User: The target is a SnoaL-like domain-containing protein from Actinomycetes, possibly just one domain of it: MLTPEIIAAREQVLAAHLDGESAKDVDAVLATFGGEPAYDLVSAGKTVRGSDDVRKFLQTFFDSMGPNTHIGEAFYHGDDATAVEVLTVFPDGFDGQQTGQVVEVRSMGVFLFDGAEMHTEKLYADVTPLVPFMPWLLDD

The starting nanobody is: QVQLQESGGGLVQAGGSLRLSCAASGSIADALALTWYRQAPGKQREWVATMNFRGILQYASSVEGRFTLSRDNAKNTVYLQMNSLKPEDTAVYYCNLYRDKTDYWGQGTQVTVSS

Folding the sequences together gives this model.
Amino acid sequence: MLTPEIIAAREQVLAAHLDGESAKDVDAVLATFGGEPAYDLVSAGKTVRGSDDVRKFLQTFFDSMGPNTHIGEAFYHGDDATAVEVLTVFPDGFDGQQTGQVVEVRSMGVFLFDGAEMHTEKLYADVTPLVPFMPWLLDD
Amino acid sequence: QVQLQESGGGLVQAGGSLRLSCAASGSIADALALTWYRQAPGKQREWVATMNFRGILQYASSVEGRFTLSRDNAKNTVYLQMNSLKPEDTAVYYCNLYRDKTDYWGQGTQVTVSS
Repeated sequence: MLTPEIIAAREQVLAAHLDGESAKDVDAVLATFGGEPAYDLVSAGKTVRGSDDVRKFLQTFFDSMGPNTHIGEAFYHGDDATAVEVLTVFPDGFDGQQTGQVVEVRSMGVFLFDGAEMHTEKLYADVTPLVPFMPWLLDD
Repeated sequence: QVQLQESGGGLVQAGGSLRLSCAASGSIADALALTWYRQAPGKQREWVATMNFRGILQYASSVEGRFTLSRDNAKNTVYLQMNSLKPEDTAVYYCNLYRDKTDYWGQGTQVTVSS
């Protein structure tokens, strides 16, 4: 059941999650998941499950990208998930080339919850710019 | 429209310190990012440090531990404290405010670090 208390708790989890990603802090991001974490990279048809594999994914993700900030611009709460329109701002490009130019990327995160306990992020994003850093995104 | 003006640059001996200021003609409270860049002659503009709208700080590896980015919203001013300066820090330093899909730039302030 979706209550004001659950909504408030979810928003705290999501703020910490996005702040962890902005700080490139793998431990902070992992701490926002309850139990076994998962990333579902929906546009690529790939899923990363479990603390070890998610940690490796996050480390590669953070190392391959320039400085950035994730902003939750809109939140849509349902019983089992909260969807977030995310703006990511890259003050030095998003591909790790450090161009000295601001770039914006927009995505949607669908965050799956048991009550206020997050367990999965479904990422709806154009992952094409990530392929040079994560070639496994193209694997069968 | 927001206008930005950098100040505080100058000539300093290696190992010294400078504090750069970036005064905005309007509010900086709603900025998504407050960034310092630098550009040495003949080189591409280089990202130095960013403070995001949540107050999270990120620094280029070349300056981390030596430079500190801060702001004073009441004065609409961004600061870059530069300690342990090295000759390779010599550049024109530019302040940037990012808001509403728009970059606002200052004219830059020269920092010269002599050996």

Where does it sit?

Expert: All structures and binding outcomes here are computed, not measured. Numbering runs sequentially along each chain, without an antibody scheme.

The nanobody's CDR2 lies against target helix residues D19, S22 and A23 and a strand carrying N68, T69 and I71. Its framework residues Y37 and W47 meet the target's loops around P67, P91 and G100, while CDR3 reaches V89, V102 and E104. This design is our first reference.

User: If we make G55D, do we lose affinity?

Expert: No, G55D is predicted to gain it. Neither glycine nor aspartate at this CDR2 position makes a lasting target contact, but neighbouring I56 now also touches the target's S22. The effect may be indirect, through the loop's shape. This mutant becomes the reference.

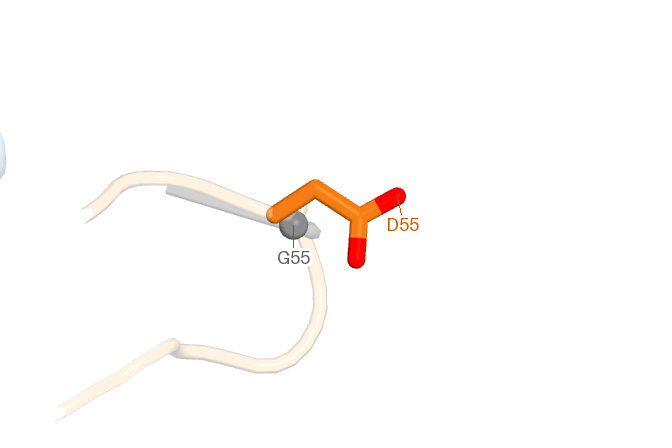
G55D, with no target residue near enough to draw; close-ups show old side chains in gray, new ones in orange and target residues in blue. Each close-up shows one of several predicted models, with close polar atoms joined by dashes; the text counts only contacts that most of the models share.

User: What does F53M+Q58E+Y98F do to complex formation?

Expert: It is predicted to strongly disfavour it. In the reference, F53 rests on the target's T69 and I71, Q58 hydrogen-bonds to the backbone of S22 and N68, and CDR3's Y98 hydrogen-bonds to E104. Glutamate cannot donate hydrogen bonds as glutamine does, and phenylalanine lacks tyrosine's hydroxyl. The mutant has no reliable placement, so the cause is unresolved, and the reference stays.

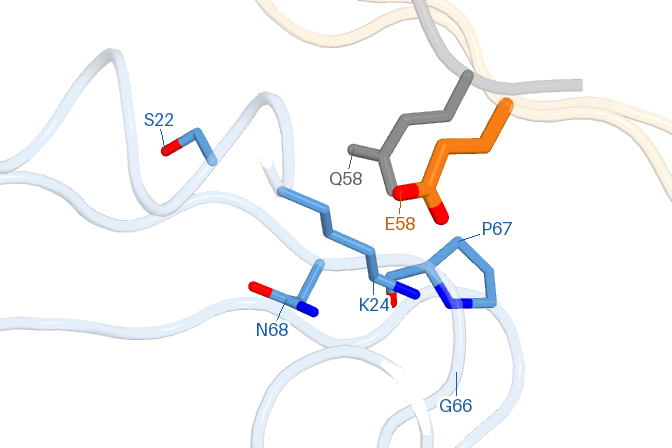
Q58E with target residues S22, P67 and N68.

User: Does R54K+I56S+Y98R leave binding unchanged?

Expert: No, predicted binding drops sharply. In the reference, R54 forms a salt bridge with the target's D19, I56 covers the adjoining helix surface, and Y98 lies on V89 and V102. Lysine keeps the charge at 54, but serine offers less nonpolar surface and arginine brings charge toward the valines. Any of these could matter, as no dependable complex emerges. We keep none.

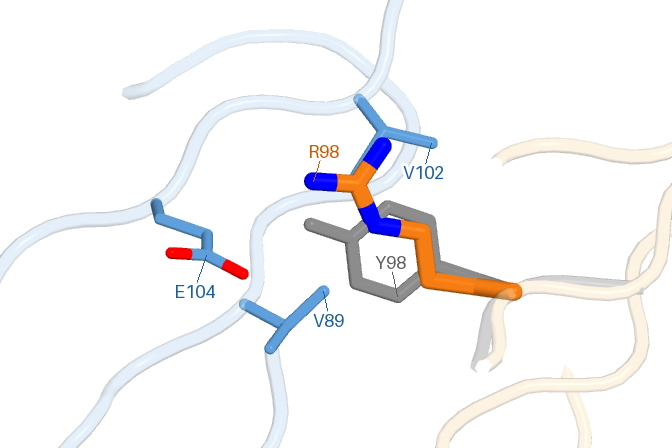
Y98R laid onto the reference pose, with target residues V89, V102 and E104.

User: Would N52H+F53L+Y98S raise or lower binding relative to the reference?

Expert: Lower it greatly, by the prediction. CDR2's N52 normally hydrogen-bonds to the target's T69. Histidine is bulkier there, while the other changes remove the aromatic rings lying on I71 and the valines. The mutant's position is too uncertain to separate these effects, and it is dropped.

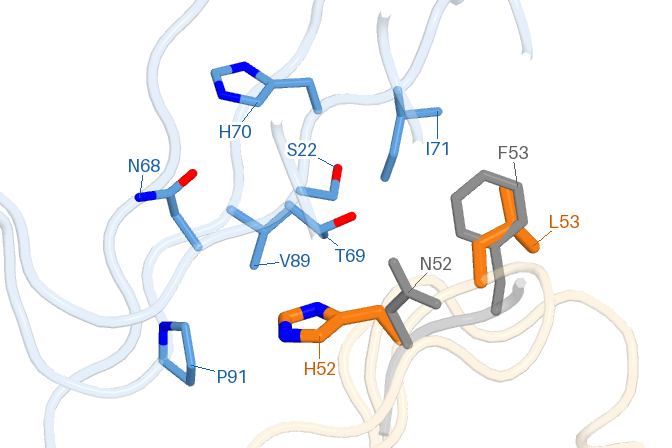
N52H+F53L near target residues T69, I71 and P91.

User: Is R54S+I56V+Y98F likely to strengthen binding?

Expert: No, it is predicted to weaken it greatly, with no trustworthy pose. Serine cannot form R54's salt bridge to the target's D19, valine shortens the side chain against the helix, and phenylalanine cannot hydrogen-bond to E104. Both mutants containing Y98F fare badly, but neither tests the hydroxyl alone. The reference stands.

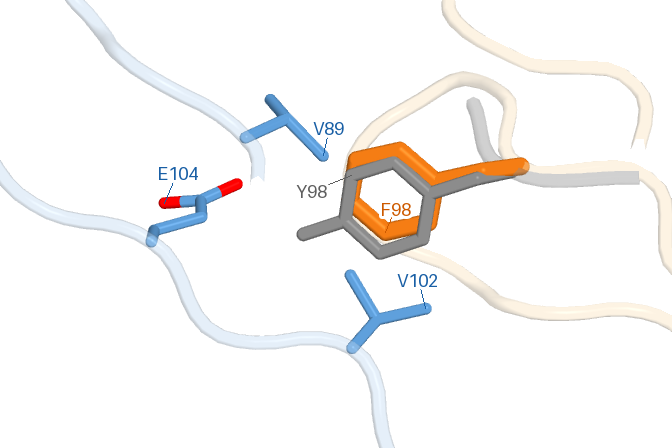
Y98F superimposed on the reference pose, with target residues V89, V102 and E104.

User: Do we lose affinity with R54T+Q58R+N96D?

Expert: Yes, predicted affinity falls steeply, and the binder finds no convincing placement. Threonine gives up the salt bridge to the target's D19, and arginine puts a long, charged group where Q58 meets target backbone. CDR3's N96 has no lasting target contact to lose, though aspartate adds a charge. Y98 is intact, so other changes can evidently undo the complex too. None is kept.

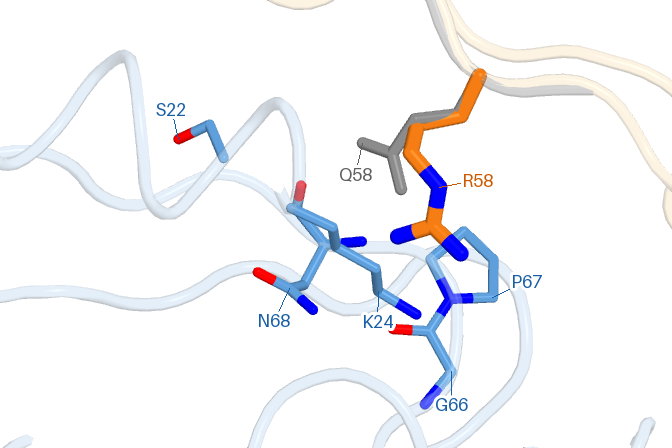
Q58R laid onto the reference pose, near target residues S22, P67 and N68.

User: How does Y98G affect complex formation?

Expert: It is predicted to be heavily disfavoured. Glycine loses the packing on the target's V89, V102 and E104, along with the hydrogen bond to E104. The binder's D100 also ends up near the target's like-charged E73. This single change suggests that the tyrosine is an anchor, though glycine may also loosen CDR3. Y98 stays.

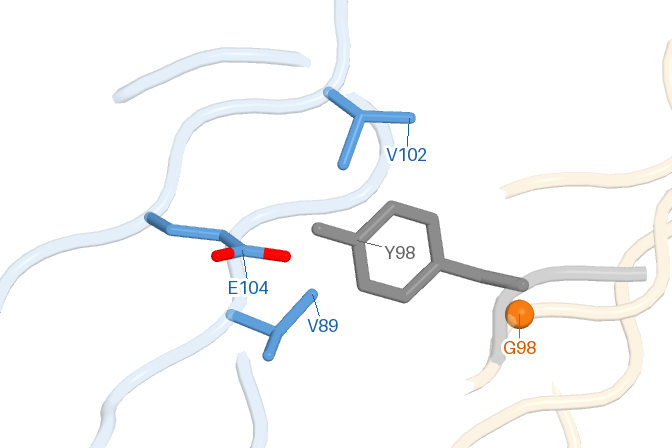
Y98G with target residues V89, V102 and E104.

User: Is binding unchanged by A33L?

Expert: No, predicted binding goes up. Alanine at this CDR1 position has no steady hold on the target, whereas leucine reaches T69 and P91, and neighbouring L32 gains contact with V89. F53 slips off T69, and Y98 stops packing on E104 but keeps its hydrogen bond. Filling space over this largely nonpolar patch probably outweighs those losses. This mutant is the new reference.

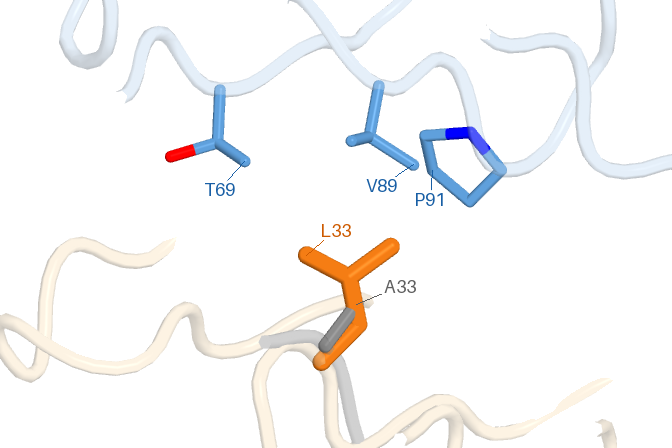
A33L with target residues T69, V89 and P91.

User: Should we expect N52S+F53I+Y98S to raise or lower binding?

Expert: Lower it by a wide margin, most likely. S52 still touches the target's T69 but loses the hydrogen bond, and I53 keeps the contact with I71. S98 only grazes V102 and E104, and the binder's L32 leaves V89. The loss at 98 fits the glycine result, though the other changes may contribute. The reference is unchanged.

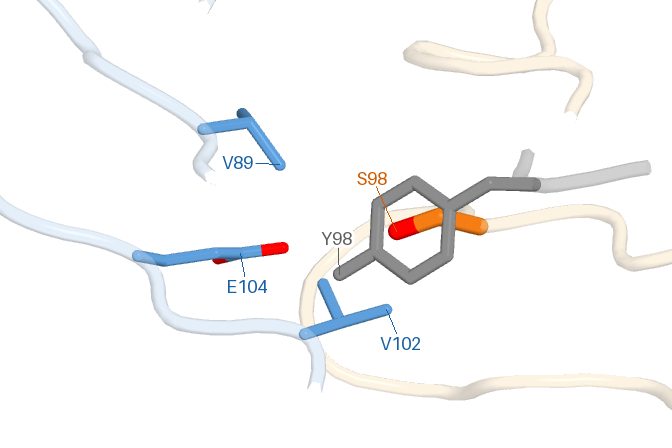
Y98S with target residues V89, V102 and E104.

User: Is F53Y likely to strengthen binding?

Expert: No, it is predicted to be about neutral. Either ring rests on the target's I71, and the added hydroxyl finds no hydrogen-bond partner on the target. The reference keeps F53.

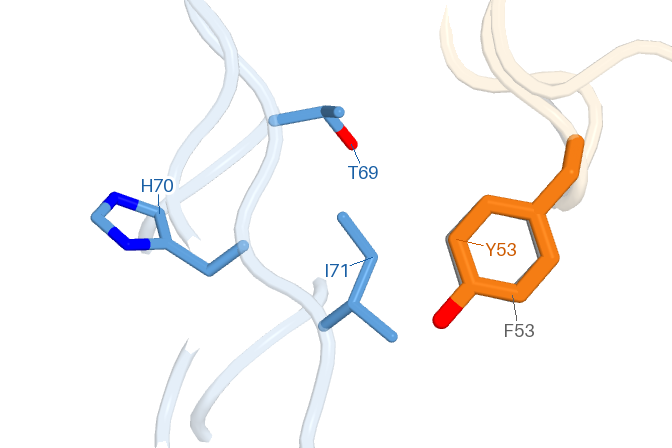
F53Y with target residues T69, H70 and I71.

User: If we make Y98A, does affinity suffer?

Expert: Yes, predicted affinity falls a long way. Alanine holds none of tyrosine's contacts with the target's V89, V102 and E104, and the binder's L32 again loses V89. Alanine is less flexible than glycine, so the missing side chain is the likelier explanation for both results. We retain Y98.

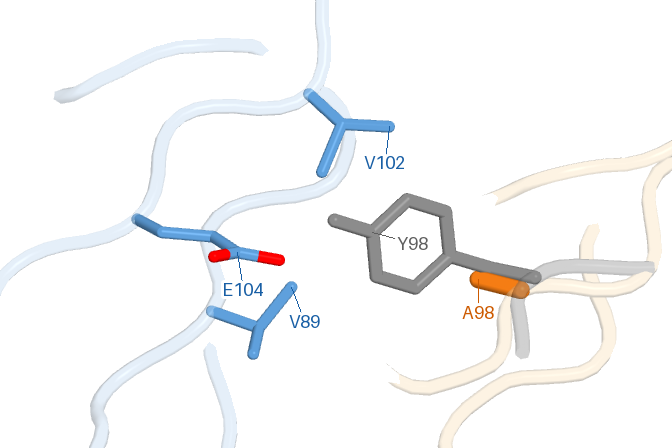
Y98A with target residues V89, V102 and E104.

User: What is the outlook for complex formation with L32N+L33N+N52L?

Expert: It is predicted to be strongly disfavoured, with no credible pose. In the reference, L32 covers the target's I71 and V89, and L33 covers T69 and P91. Asparagines put polar amides on that mostly greasy surface, while leucine at 52 cannot hydrogen-bond to T69. The polarity looks mismatched both ways, though the changes cannot be judged separately. The mutant is set aside.

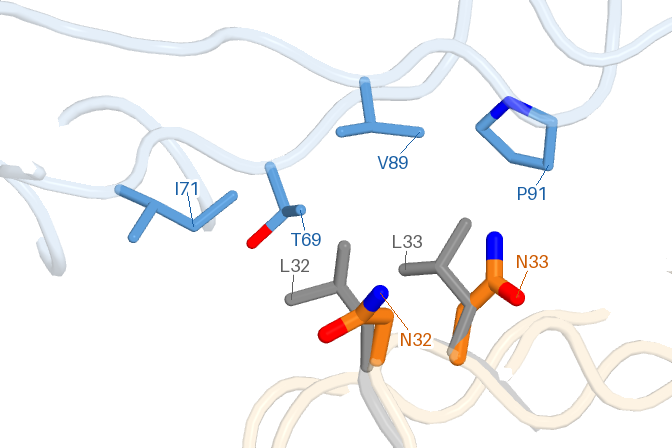
L32N+L33N laid onto the reference pose, with target residues T69, I71, V89 and P91.

User: Does F53Y+Q58N+D103Q leave binding as it is?

Expert: No, predicted binding improves. In CDR3, D103 only brushes the target's V102, whereas Q103 packs against it and hydrogen-bonds to the backbone of G100. The shorter N58 keeps the bond to S22's backbone but gives up N68 and P67. Y53 touches T69 as well as I71, while L33 loses T69 and W47 loses P91.

A neutral amide plausibly suits the valine and nearby backbone better than a carboxylate. F53Y alone makes little difference, but no mutant isolates the other changes. All three enter the reference.

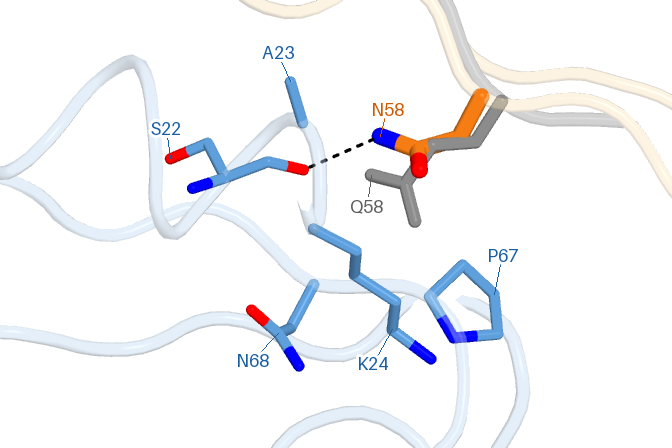
Q58N with target residues S22, P67 and N68.

User: Against that reference, would L33W+N58M+Q103M raise or lower binding?

Expert: Lower it severely, according to the prediction. Tryptophan may be too large where L33 meets the target's P91, and methionines cannot replace the amide hydrogen bonds to the backbone of S22 and G100. Without a reliable pose, these remain inferences. The reference holds.

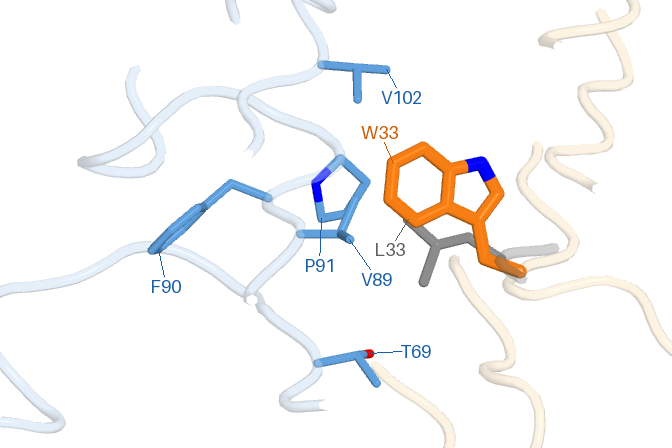
L33W with target residues T69, V89, P91 and V102.

User: Is L32W likely to strengthen binding?

Expert: No, it is predicted to weaken it. Tryptophan keeps the target's I71 but trades V89 for L87. Elsewhere, L33 regains T69 and W47 regains P91, but Y53 loses T69 and Q103 loses its bond to G100. The larger ring seems to shift the fit, so L32 stays.

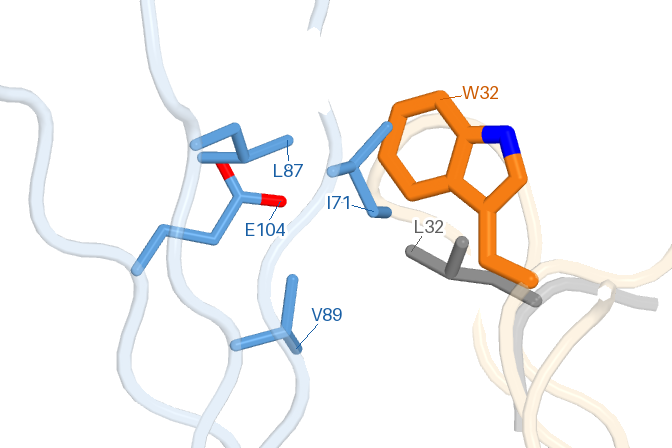
L32W with target residues I71, L87 and V89.

User: Which design comes out best, and what does this target want?

Expert: The best is A33L+F53Y+G55D+Q58N+D103Q, with a confidently modelled interface and predicted binding far better than the start: QVQLQESGGGLVQAGGSLRLSCAASGSIADALLLTWYRQAPGKQREWVATMNYRDILNYASSVEGRFTLSRDNAKNTVYLQMNSLKPEDTAVYYCNLYRDKTQYWGQGTQVTVSS

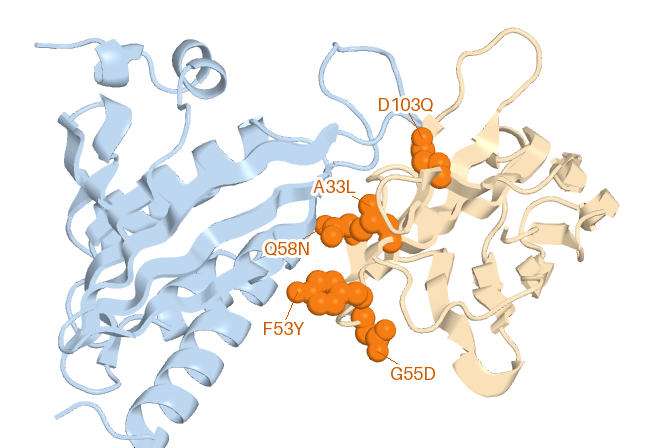
The final complex, with the target in pale blue, the binder in pale orange and the changed side chains as orange spheres.

The predictions favour tyrosine at binder position 98, covering the target's V89 and V102 and hydrogen-bonding to E104. They favour leucines at 32 and 33 over I71, V89 and P91, and accept phenylalanine or tyrosine at 53 against I71. Aspartate at 55 is preferred to glycine, apparently indirectly.

Support is less direct for the binder's N52 bonding to T69, R54 pairing with D19, I56 lying on the helix, and amides at 58 and 103 reaching target backbone, since these are only changed in combinations. Framework residues Y37, against P91 and G100, and W47, against P67 and D92, are never varied.

The predictions argue against shrinking position 98 or placing tryptophan at 32. More tentatively, they discourage polar residues on the CDR1 patch, tryptophan at 33, and giving up the salt bridge or the amide hydrogen bonds.